# Reading an antibody interface on oxalate decarboxylase

The target is oxalate decarboxylase OxdC, or possibly one domain of it. Its site is a group of strands and adjoining loops, approached here by an antibody Fv.

Target sequence: MSQKDEFHNLEDGVGGLLRELAPGLTTRIFAGEQAMLSVVTIAPHASGTLHHHPEEQWGVLLEGTAIRVQGDEEIPVKKGDFWRTPGNVPHTMRAGPEGARVLDIFSPPRPEYRKPGKGFGA

Starting heavy and light chains: VH: QITLKESGPTLVKPTQTLTLTCSFSGFSLSTPGVLLGWIRQPPGKALEWLALIFGSDFTTHTTSLKTRLTISKDTSKNQVVLTMTNMDPVDTATYYCARQYKGEDMLGPSVDIWGQGTTVTVSS VL: ELVLTQPPSVSAAPGQKVTISCSGSSSILEYHFISWYQQLPGTAPKLLIYDNNNRASGIPDRFSGSKSGTSATLGITGLQTGDEADYYCGTEQLSTAFTVFGGGTELTVL

Predicted structure:
């Protein structure tokens, strides 16, 4: 296996496992052994479904604006903001008028994201 | 045709547990964007959500009543059940089963289907 | 958290126009979409408007909605006595998925 296959770009739309999370939310998933990266594109005003999972999650807003929801908080976020979502904390996100692009990081990797599918857990 | 119908007691005593059932038809809880739950309205007052259940079995509850509320579903019977413990006269209200829906071409959800409501009086 | 404020009552004569305001308590309402509900006396609420300005199926075009920033407005033209009702604005609180309702506005047609 070539070490070049381990190199990726957040902006070029190349590689990873493609998954539709919800209407207007798509992701490209890059799974490792100990962590998983998911590059989420969110259409203008689109939102995910409120959900939770046992895996710890970090998120970084790469482009646009959004409101990040976790626990009881709705927090506006802008480019460069990042956050931690503890395991089993309910969360979702809604993009602003220009849409958003988010890097999600899971540790350990989510098993359901290792295979083709739709949604946040199937 | 989409319908929601509430059933349960109309009179309960203080401290008793209220159980309300919503029987629904014309849609599936597994349809994307569909949530089903309960809203109450005390006499002469505004509408207040109590609990919602998702197709995934995830649930949410109003924070002030979280320890008193349970919502569950029985998909084989097309029913959603609300249980509210330790009833008090201030809980006297009309209780509505309601569907919150966000279709693919919608930006936000809305409460698009309401049951007729059932009035529950809490009195000794 | 999200609070929607409505005037407690409004009134106008048959055939006239009325507006009902809905004001949010937080700038995060810029990320939210307003729905409007009509509750006729003794009945369950009915959806009128979703996504700020879209009429629900079967709602006549004399009902209109708009939103600017943290404020939204329901407009009703050609008032009829059958329009006497309580009107609620609502928006999703994302942390619970609930629709948070305003306090309601009683419309009287004089």
């Amino acid at each position: 296996m070539s070490q070049k296959d381990e190199f990726h770009n957040l902006e070029d739309g190349v590689g990873g496992l493609l998954r539709e999370l919800a209407p207007g939310l798509t992701t490209r998933i890059f799974a490792g052994e100990q962590a998983m990266l998911s590059v989420v594109t969110i259409a203008p005003h689109a939102s995910g479904t409120l959900h939770h999972h046992p895996e710890e999650q970090w998120g970084v807003l790469l482009e646009g604006t959004a409101i990040r929801v976790q626990g009881d908080e709705e927090i506006p976020v802008k480019k460069g903001d990042f956050w931690r979502t503890p395991g089993n904390v309910p969360h979702t996100m809604r993009a602003g008028p220009e849409g958003a692009r988010v890097l999600d990081i899971f540790s350990p990797p989510r098993p359901e994201y290792r295979k083709p599918g739709k949604g946040f857990g199937a | 045709q989409i319908t929601l119908k509430e059933s349960g007691p109309t009179l309960v005593k203080p401290t008793q547990t209220l159980t309300l059932t919503c029987s629904f038809s014309g849609f599936s809880l597994s349809t994307p964007g569909v949530l089903l739950g309960w809203i109450r309205q005390p006499p002469g007052k505004a509408l207040e959500w109590l609990a919602l259940i998702f197709g995934s079995d995830f649930t949410t509850h109003t924070t002030s009543l979280k320890t008193r509320l349970t919502i569950s579903k029985d998909t084989s019977k097309n029913q959603v059940v609300l249980t509210m413990t330790n009833m008090d006269p201030v809980d006297t209200a009309t209780y509505y089963c309601a569907r919150q829906y966000k279709g693919e071409d919608m930006l936000g959800p809305s409460v698009d289907i309401w049951g007729q409501g059932t009035t529950v009086t809490v009195s000794s | 958290e999200l609070v929607l404020t409505q005037p407690p009552s409004v009134s106008a004569a048959p055939g006239q126009k009325v507006t009902i305001s809905c004001s949010g308590s937080s700038s995060i309402l810029e990320y939210h979409f307003i729905s409007w509900y009509q509750q006729l006396p003794g009945t369950a609420p009915k959806l009128l408007i979703y996504d700020n300005n879209n009429r629900a199926s079967g709602i006549p075009d004399r009902f209109s909605g708009s939103k600017s920033g943290t404020s939204a407005t329901l407009g009703i033209t050609g008032l009829q006595t059958g329009d006497e009702a309580d009107y609620y604005c609502g928006t999703e609180q994302l942390s619970t998925a609930f629709t948070v309702f305003g306090g309601g506005t009683e419309l009287t047609v004089l």

The target's strands present I67, V69, E74, P76 and R94, while its loops present H45, S47 and L50. Binder residues are always marked heavy or light, and unmarked residues belong to the target. Numbering runs sequentially along each chain and follows no antibody scheme.

Every structure and binding effect described here is computed, not measured. Each design modifies the incumbent, the best binder so far, and is compared with it.

## Around R94 and the I67 strand

The first design changes G to E at heavy position 108 and I to L at light position 28. As a variant of the starting incumbent, it is predicted to be a stronger binder. Heavy G108 only grazes R94, whereas the negatively charged glutamate forms a salt bridge with it. Light L28 keeps its predecessor's contacts with I67 and P76 but leaves E74. Either replacement could account for the gain, and both are carried forward.

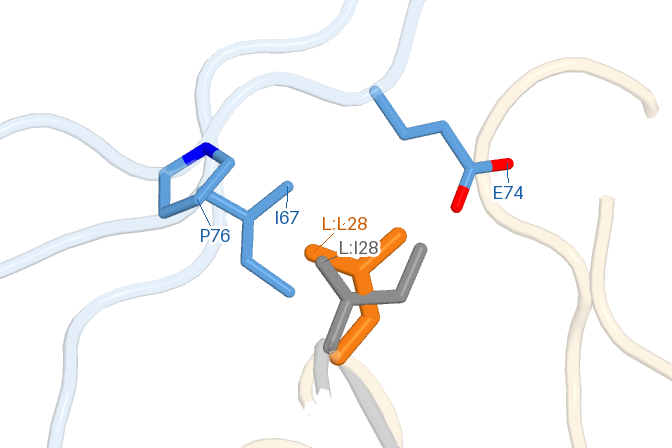
I to L at light position 28 beside I67, E74 and P76, with the old side chain gray, the new one orange and target residues blue. The close-ups each come from a single predicted structure, whose polar contacts are dashed; some don't hold up in repeat predictions, and the text doesn't count them.

If the binder is given E to Y at heavy position 108, it is expected to bind far worse. The tyrosine lies against R94 but cannot make the salt bridge. Elsewhere, light L28 loses I67, and light Y31 loses A66 and G96. The cause could be the missing charge, or a bulky ring disturbing the surrounding fit. Heavy E108 stays.

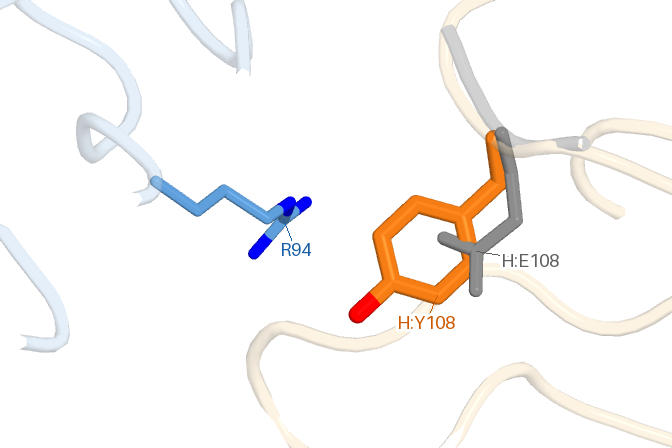
E to Y at heavy position 108, with target R94.

With T to K at heavy position 59, L to Y at heavy 107 and Y to W at light 31, the binder is predicted to rank above the incumbent. Heavy 59 has no lasting target contact in either form, and heavy 107 rests on H45 in both. Light W31 retains contacts with A66, I67 and G96 and a backbone hydrogen bond to R94, while adding T65 and P76. Its broader ring system plausibly covers this patch better, though its contribution is not isolated. All three replacements are kept.

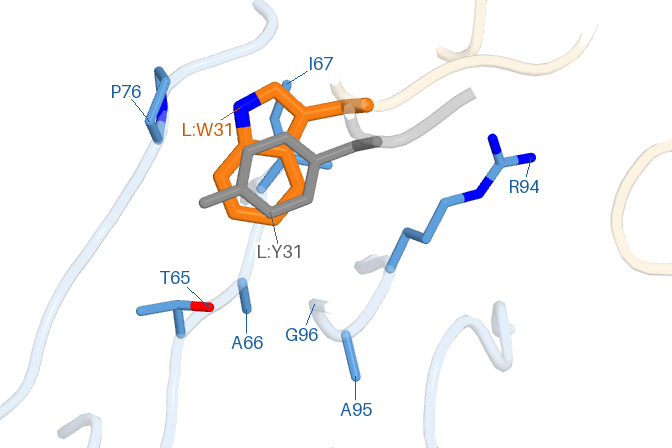
Y to W at light position 31, among target T65, A66, I67, P76, R94 and G96.

The next design combines F to Y at heavy position 54, E to Y at heavy 108 and E to D at light 92; predicted affinity falls relative to the incumbent. Heavy F54 sits against T49 and L50, but the more polar tyrosine merely brushes L50. Heavy Y108 gives up the salt bridge to R94, while light D92 preserves its own. The heavy-chain losses seem the likelier causes, and the incumbent stands.

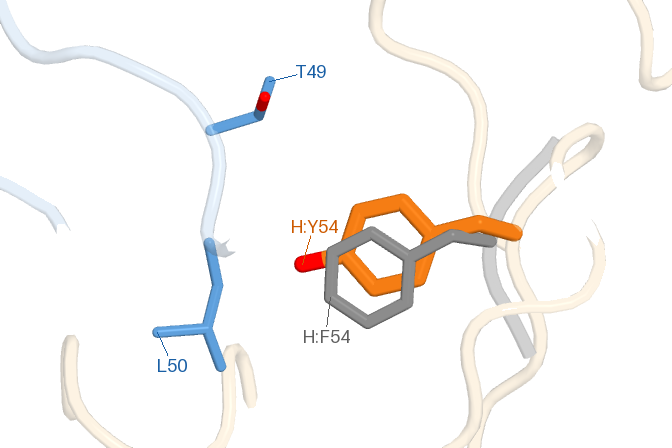
F to Y at heavy position 54, with target T49 and L50.

## The first light-chain loop and the H45 edge

If the binder is edited by Y to K at heavy position 107, L to I at light 28 and W to Y at light 31, it is expected to bind less strongly. Heavy K107 still meets H45, but both light positions lose P76. Heavy K102 also comes close to R94, placing positive charges together. Lost nonpolar contact and repulsion may each contribute, and none of these replacements is kept.

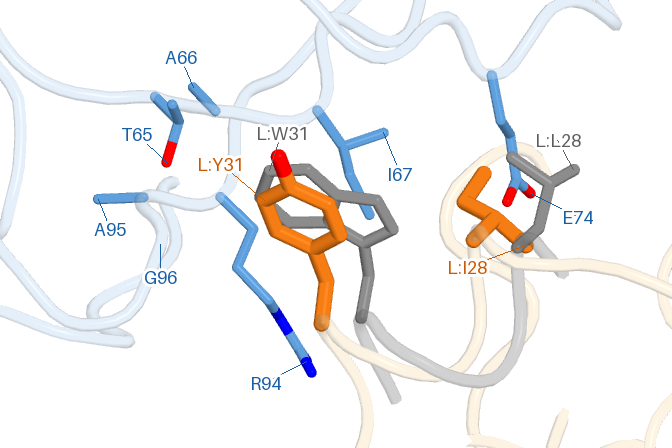
W to Y at light position 31 and L to I at light 28, near target T65, I67, E74 and R94.

A variant with S to D at heavy position 56 and Y to L at heavy 107 is predicted to be about as effective as the incumbent, which remains in place. Neither residue at heavy 56 engages the target steadily, and leucine at heavy 107 rests on H45 as tyrosine does. This suggests that the contact needs no aromatic ring.

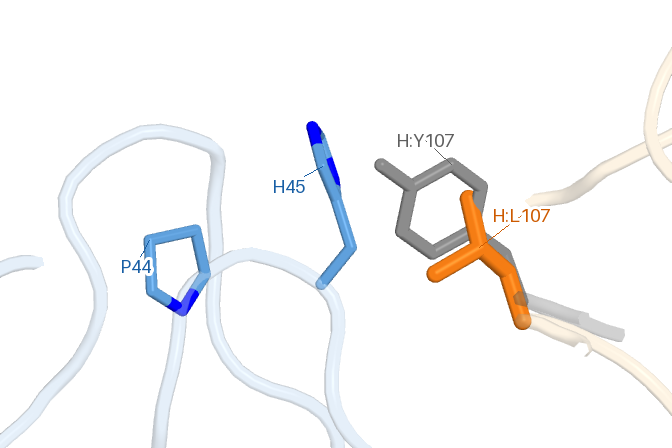
Y to L at heavy position 107, beside target P44 and H45.

Given L to H at light position 28 and W to F at light 31, the binder is expected to bind worse. Light H28 adds contact with I67 and a hydrogen bond to the E74 backbone, while the smaller light F31 no longer reaches P76. Reduced ring coverage, or the cost of partly burying a polar histidine, may outweigh the new bond. The design is set aside.

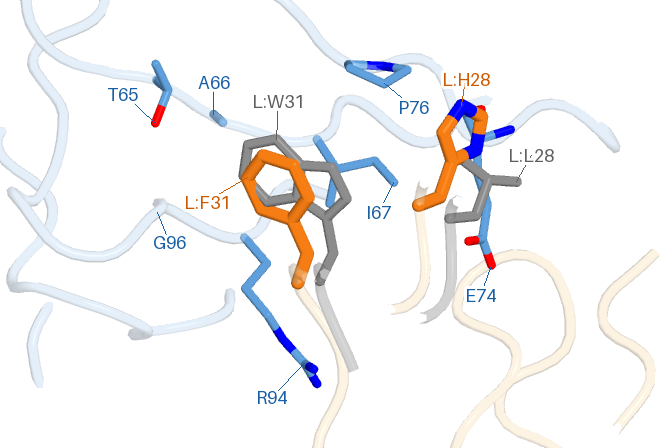
W to F at light position 31 and L to H at light 28, near target I67, E74, P76 and R94.

## The target's loops and the approach to R94

With F to V at heavy position 54, Y to G at heavy 107 and E to D at light 92, the binder ranks far below the incumbent in predicted binding. Every replacement shortens a side chain. Heavy V54 loses T49 and L50, heavy G107 loses H45 despite gaining a backbone hydrogen bond to R94, and light D92 loses its salt bridge to R94. Heavy F58 also leaves P90. These losses probably add up, and the incumbent is unchanged.

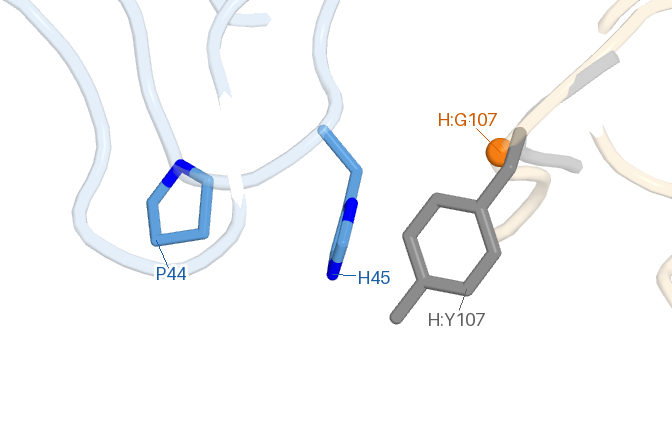
Y to G at heavy position 107, beside target P44 and H45.

Another design carries K to R at heavy position 102, F to L at light 33 and S to G at light 95; computed affinity drops sharply. Heavy R102 settles against S47 and hydrogen-bonds to its backbone, where lysine hardly makes contact. However, light L33 loses H45 and light G95 loses D72. Glycine may also loosen its loop. The light-chain changes are plausible causes, but their effects cannot be separated from the arginine's. All three are dropped.

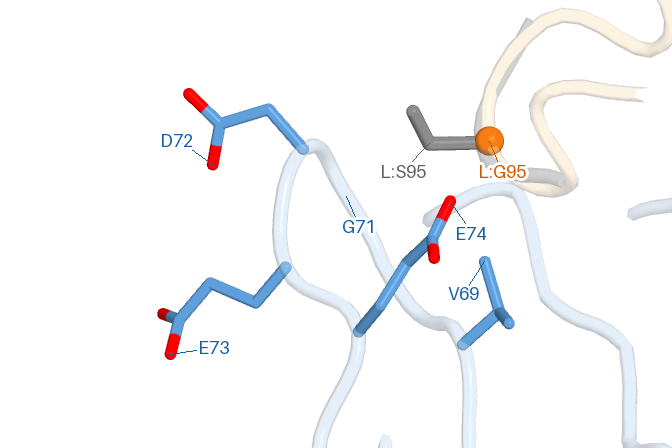
S to G at light position 95, near target V69, G71, D72 and E74.

If the binder is edited by E to S at heavy position 108, it is predicted to bind about as strongly. The salt bridge disappears, but R94 gains a backbone hydrogen bond from heavy Y107 and contact with light F33, which may compensate. Since a small neutral residue is tolerated, tyrosine's large penalty here probably owes more to bulk than to lost charge. The incumbent keeps heavy E108.

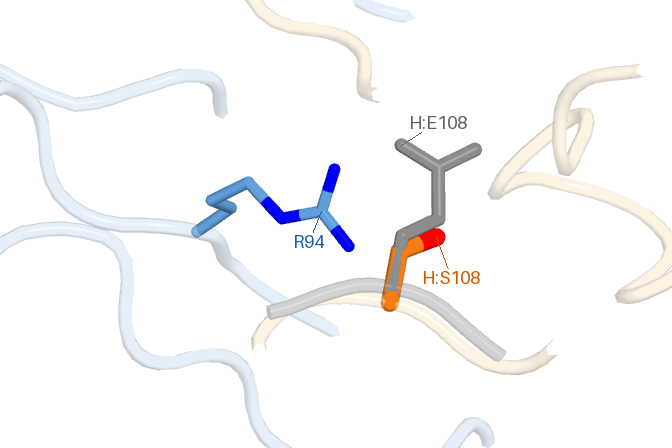
E to S at heavy position 108, with target R94.

## The strands around V69 and T92, and the P23 loop

As a variant of the incumbent, L to M at light position 94 is a stronger predicted binder. Methionine preserves leucine's contacts with V69 and E74, including the backbone hydrogen bond to E74, and extends to target T92 and R94. Its longer, flexible side chain seems suited to spanning these strands. Heavy K102 gains hydrogen bonds to S47 and heavy Y107 a backbone hydrogen bond to R94, although light E92 loses its salt bridge. This design becomes the incumbent.

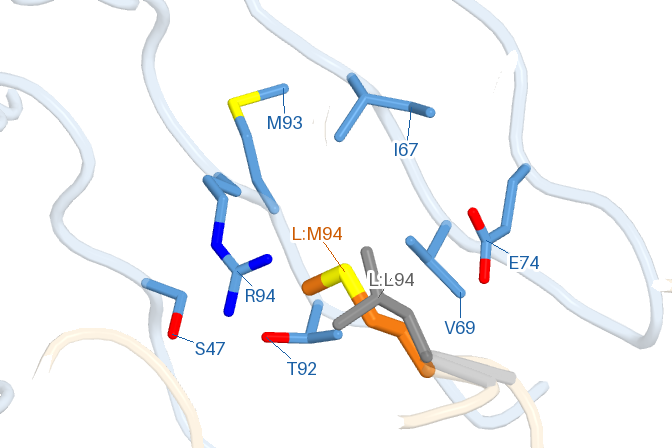
L to M at light position 94, among target V69, E74, T92 and R94.

If the binder is given M to V at light position 94, it is expected to bind far worse. Short, branched valine holds V69 and E74 but loses target T92 and R94, and the hydrogen bonds from heavy K102 and heavy Y107 disappear. The light E92 salt bridge returns without rescuing the design. Reach appears to matter here, and methionine stays.

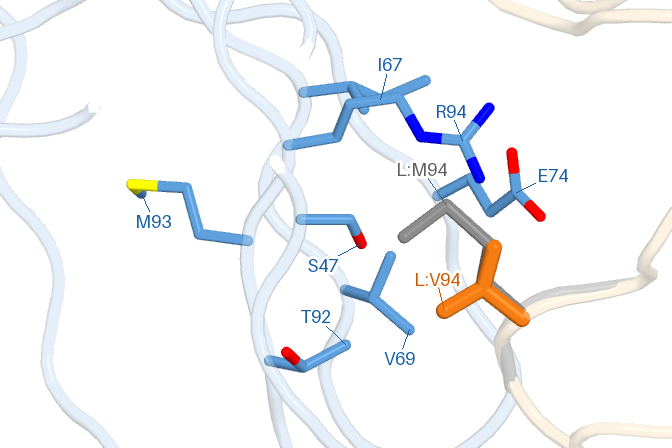
M to V at light position 94, among target V69, E74, T92 and R94.

With E to V at heavy position 104, the binder is predicted to rank alongside the incumbent. Both side chains lean on P23, so this contact apparently depends little on charge. Heavy E104 is retained.

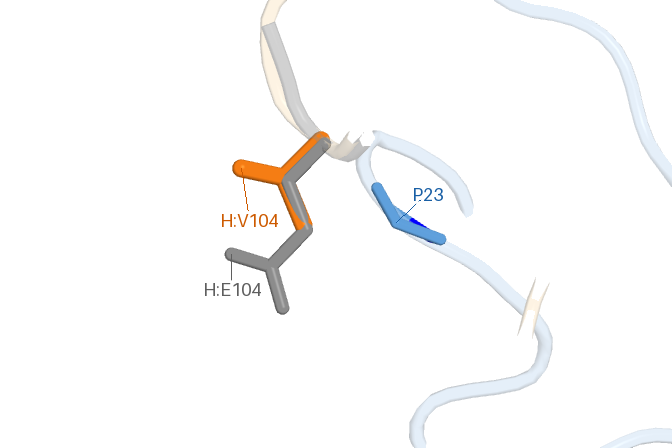
E to V at heavy position 104, beside target P23.

A further design changes W to V at light position 31, F to Y at light 33 and M to Y at light 94; modelled affinity falls far below the incumbent's. Light V31 keeps only I67 from tryptophan's broad patch and loses the backbone hydrogen bond to R94. Light Y33 gains a hydrogen bond to H45 but leaves R94. Light Y94 adds I67 and a hydrogen bond to R94 but misses target T92, and heavy E108 loses its salt bridge. The new polar contacts apparently cannot repay these losses, and the design is not kept.

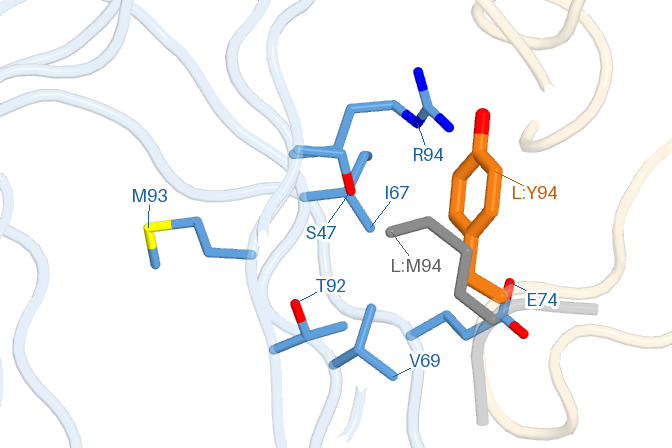
M to Y at light position 94, among target I67, V69, E74, T92 and R94.

If the binder is edited by S to D at heavy position 56, W to Y at light 31 and M to L at light 94, it is expected to bind less strongly. Heavy 56 still makes no stable contact. Light Y31 loses P76, while light L94 picks up I67 but loses target T92. Shorter reach at these light positions is a likely explanation, and the incumbent holds.

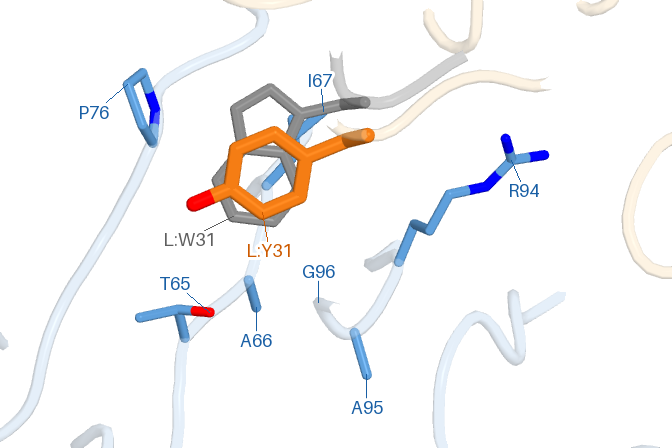
W to Y at light position 31, among target T65, I67, P76, R94 and G96.

## The interface as a whole

The best design overall is the one produced by L to M at light position 94. It also carries heavy K59, heavy Y107, heavy E108, light L28 and light W31. It is predicted to bind far better than the start, and its interface is modelled with confidence.

Final heavy and light chains: VH: QITLKESGPTLVKPTQTLTLTCSFSGFSLSTPGVLLGWIRQPPGKALEWLALIFGSDFKTHTTSLKTRLTISKDTSKNQVVLTMTNMDPVDTATYYCARQYKGEDMYEPSVDIWGQGTTVTVSS VL: ELVLTQPPSVSAAPGQKVTISCSGSSSLLEWHFISWYQQLPGTAPKLLIYDNNNRASGIPDRFSGSKSGTSATLGITGLQTGDEADYYCGTEQMSTAFTVFGGGTELTVL

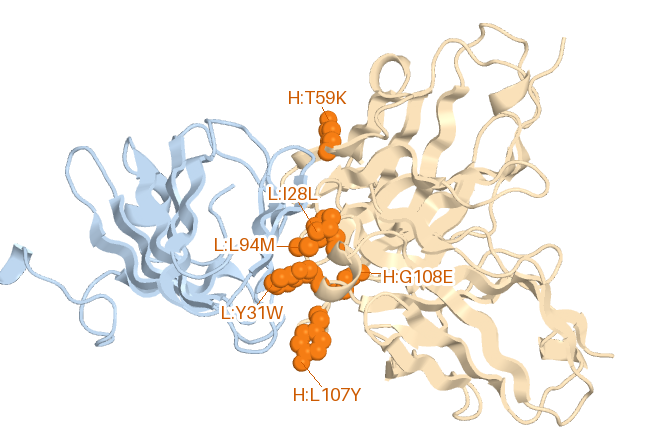
The final complex, with the target pale blue, the binder pale orange and side chains that differ from the start as orange spheres.

The predictions favor broad, largely nonpolar coverage of the target's strands. The clearest case is a long, flexible methionine at light 94, reaching from V69 and E74 to target T92 and R94. A large aromatic at light 31, preferably tryptophan, covers the patch around I67 and P76, though its support comes from combined replacements. With the same caution, the predictions favor keeping phenylalanine at heavy 54 against T49 and L50, and at light 33 against H45.

There is more freedom at heavy 104, which accepts glutamate or valine, at heavy 107, which appears to accept tyrosine or leucine, and at heavy 108, which accepts glutamate or serine. The predictions argue against a bulky ring at heavy 108, short side chains at light 31 or light 94, and trading established packing for an extra hydrogen bond or salt bridge.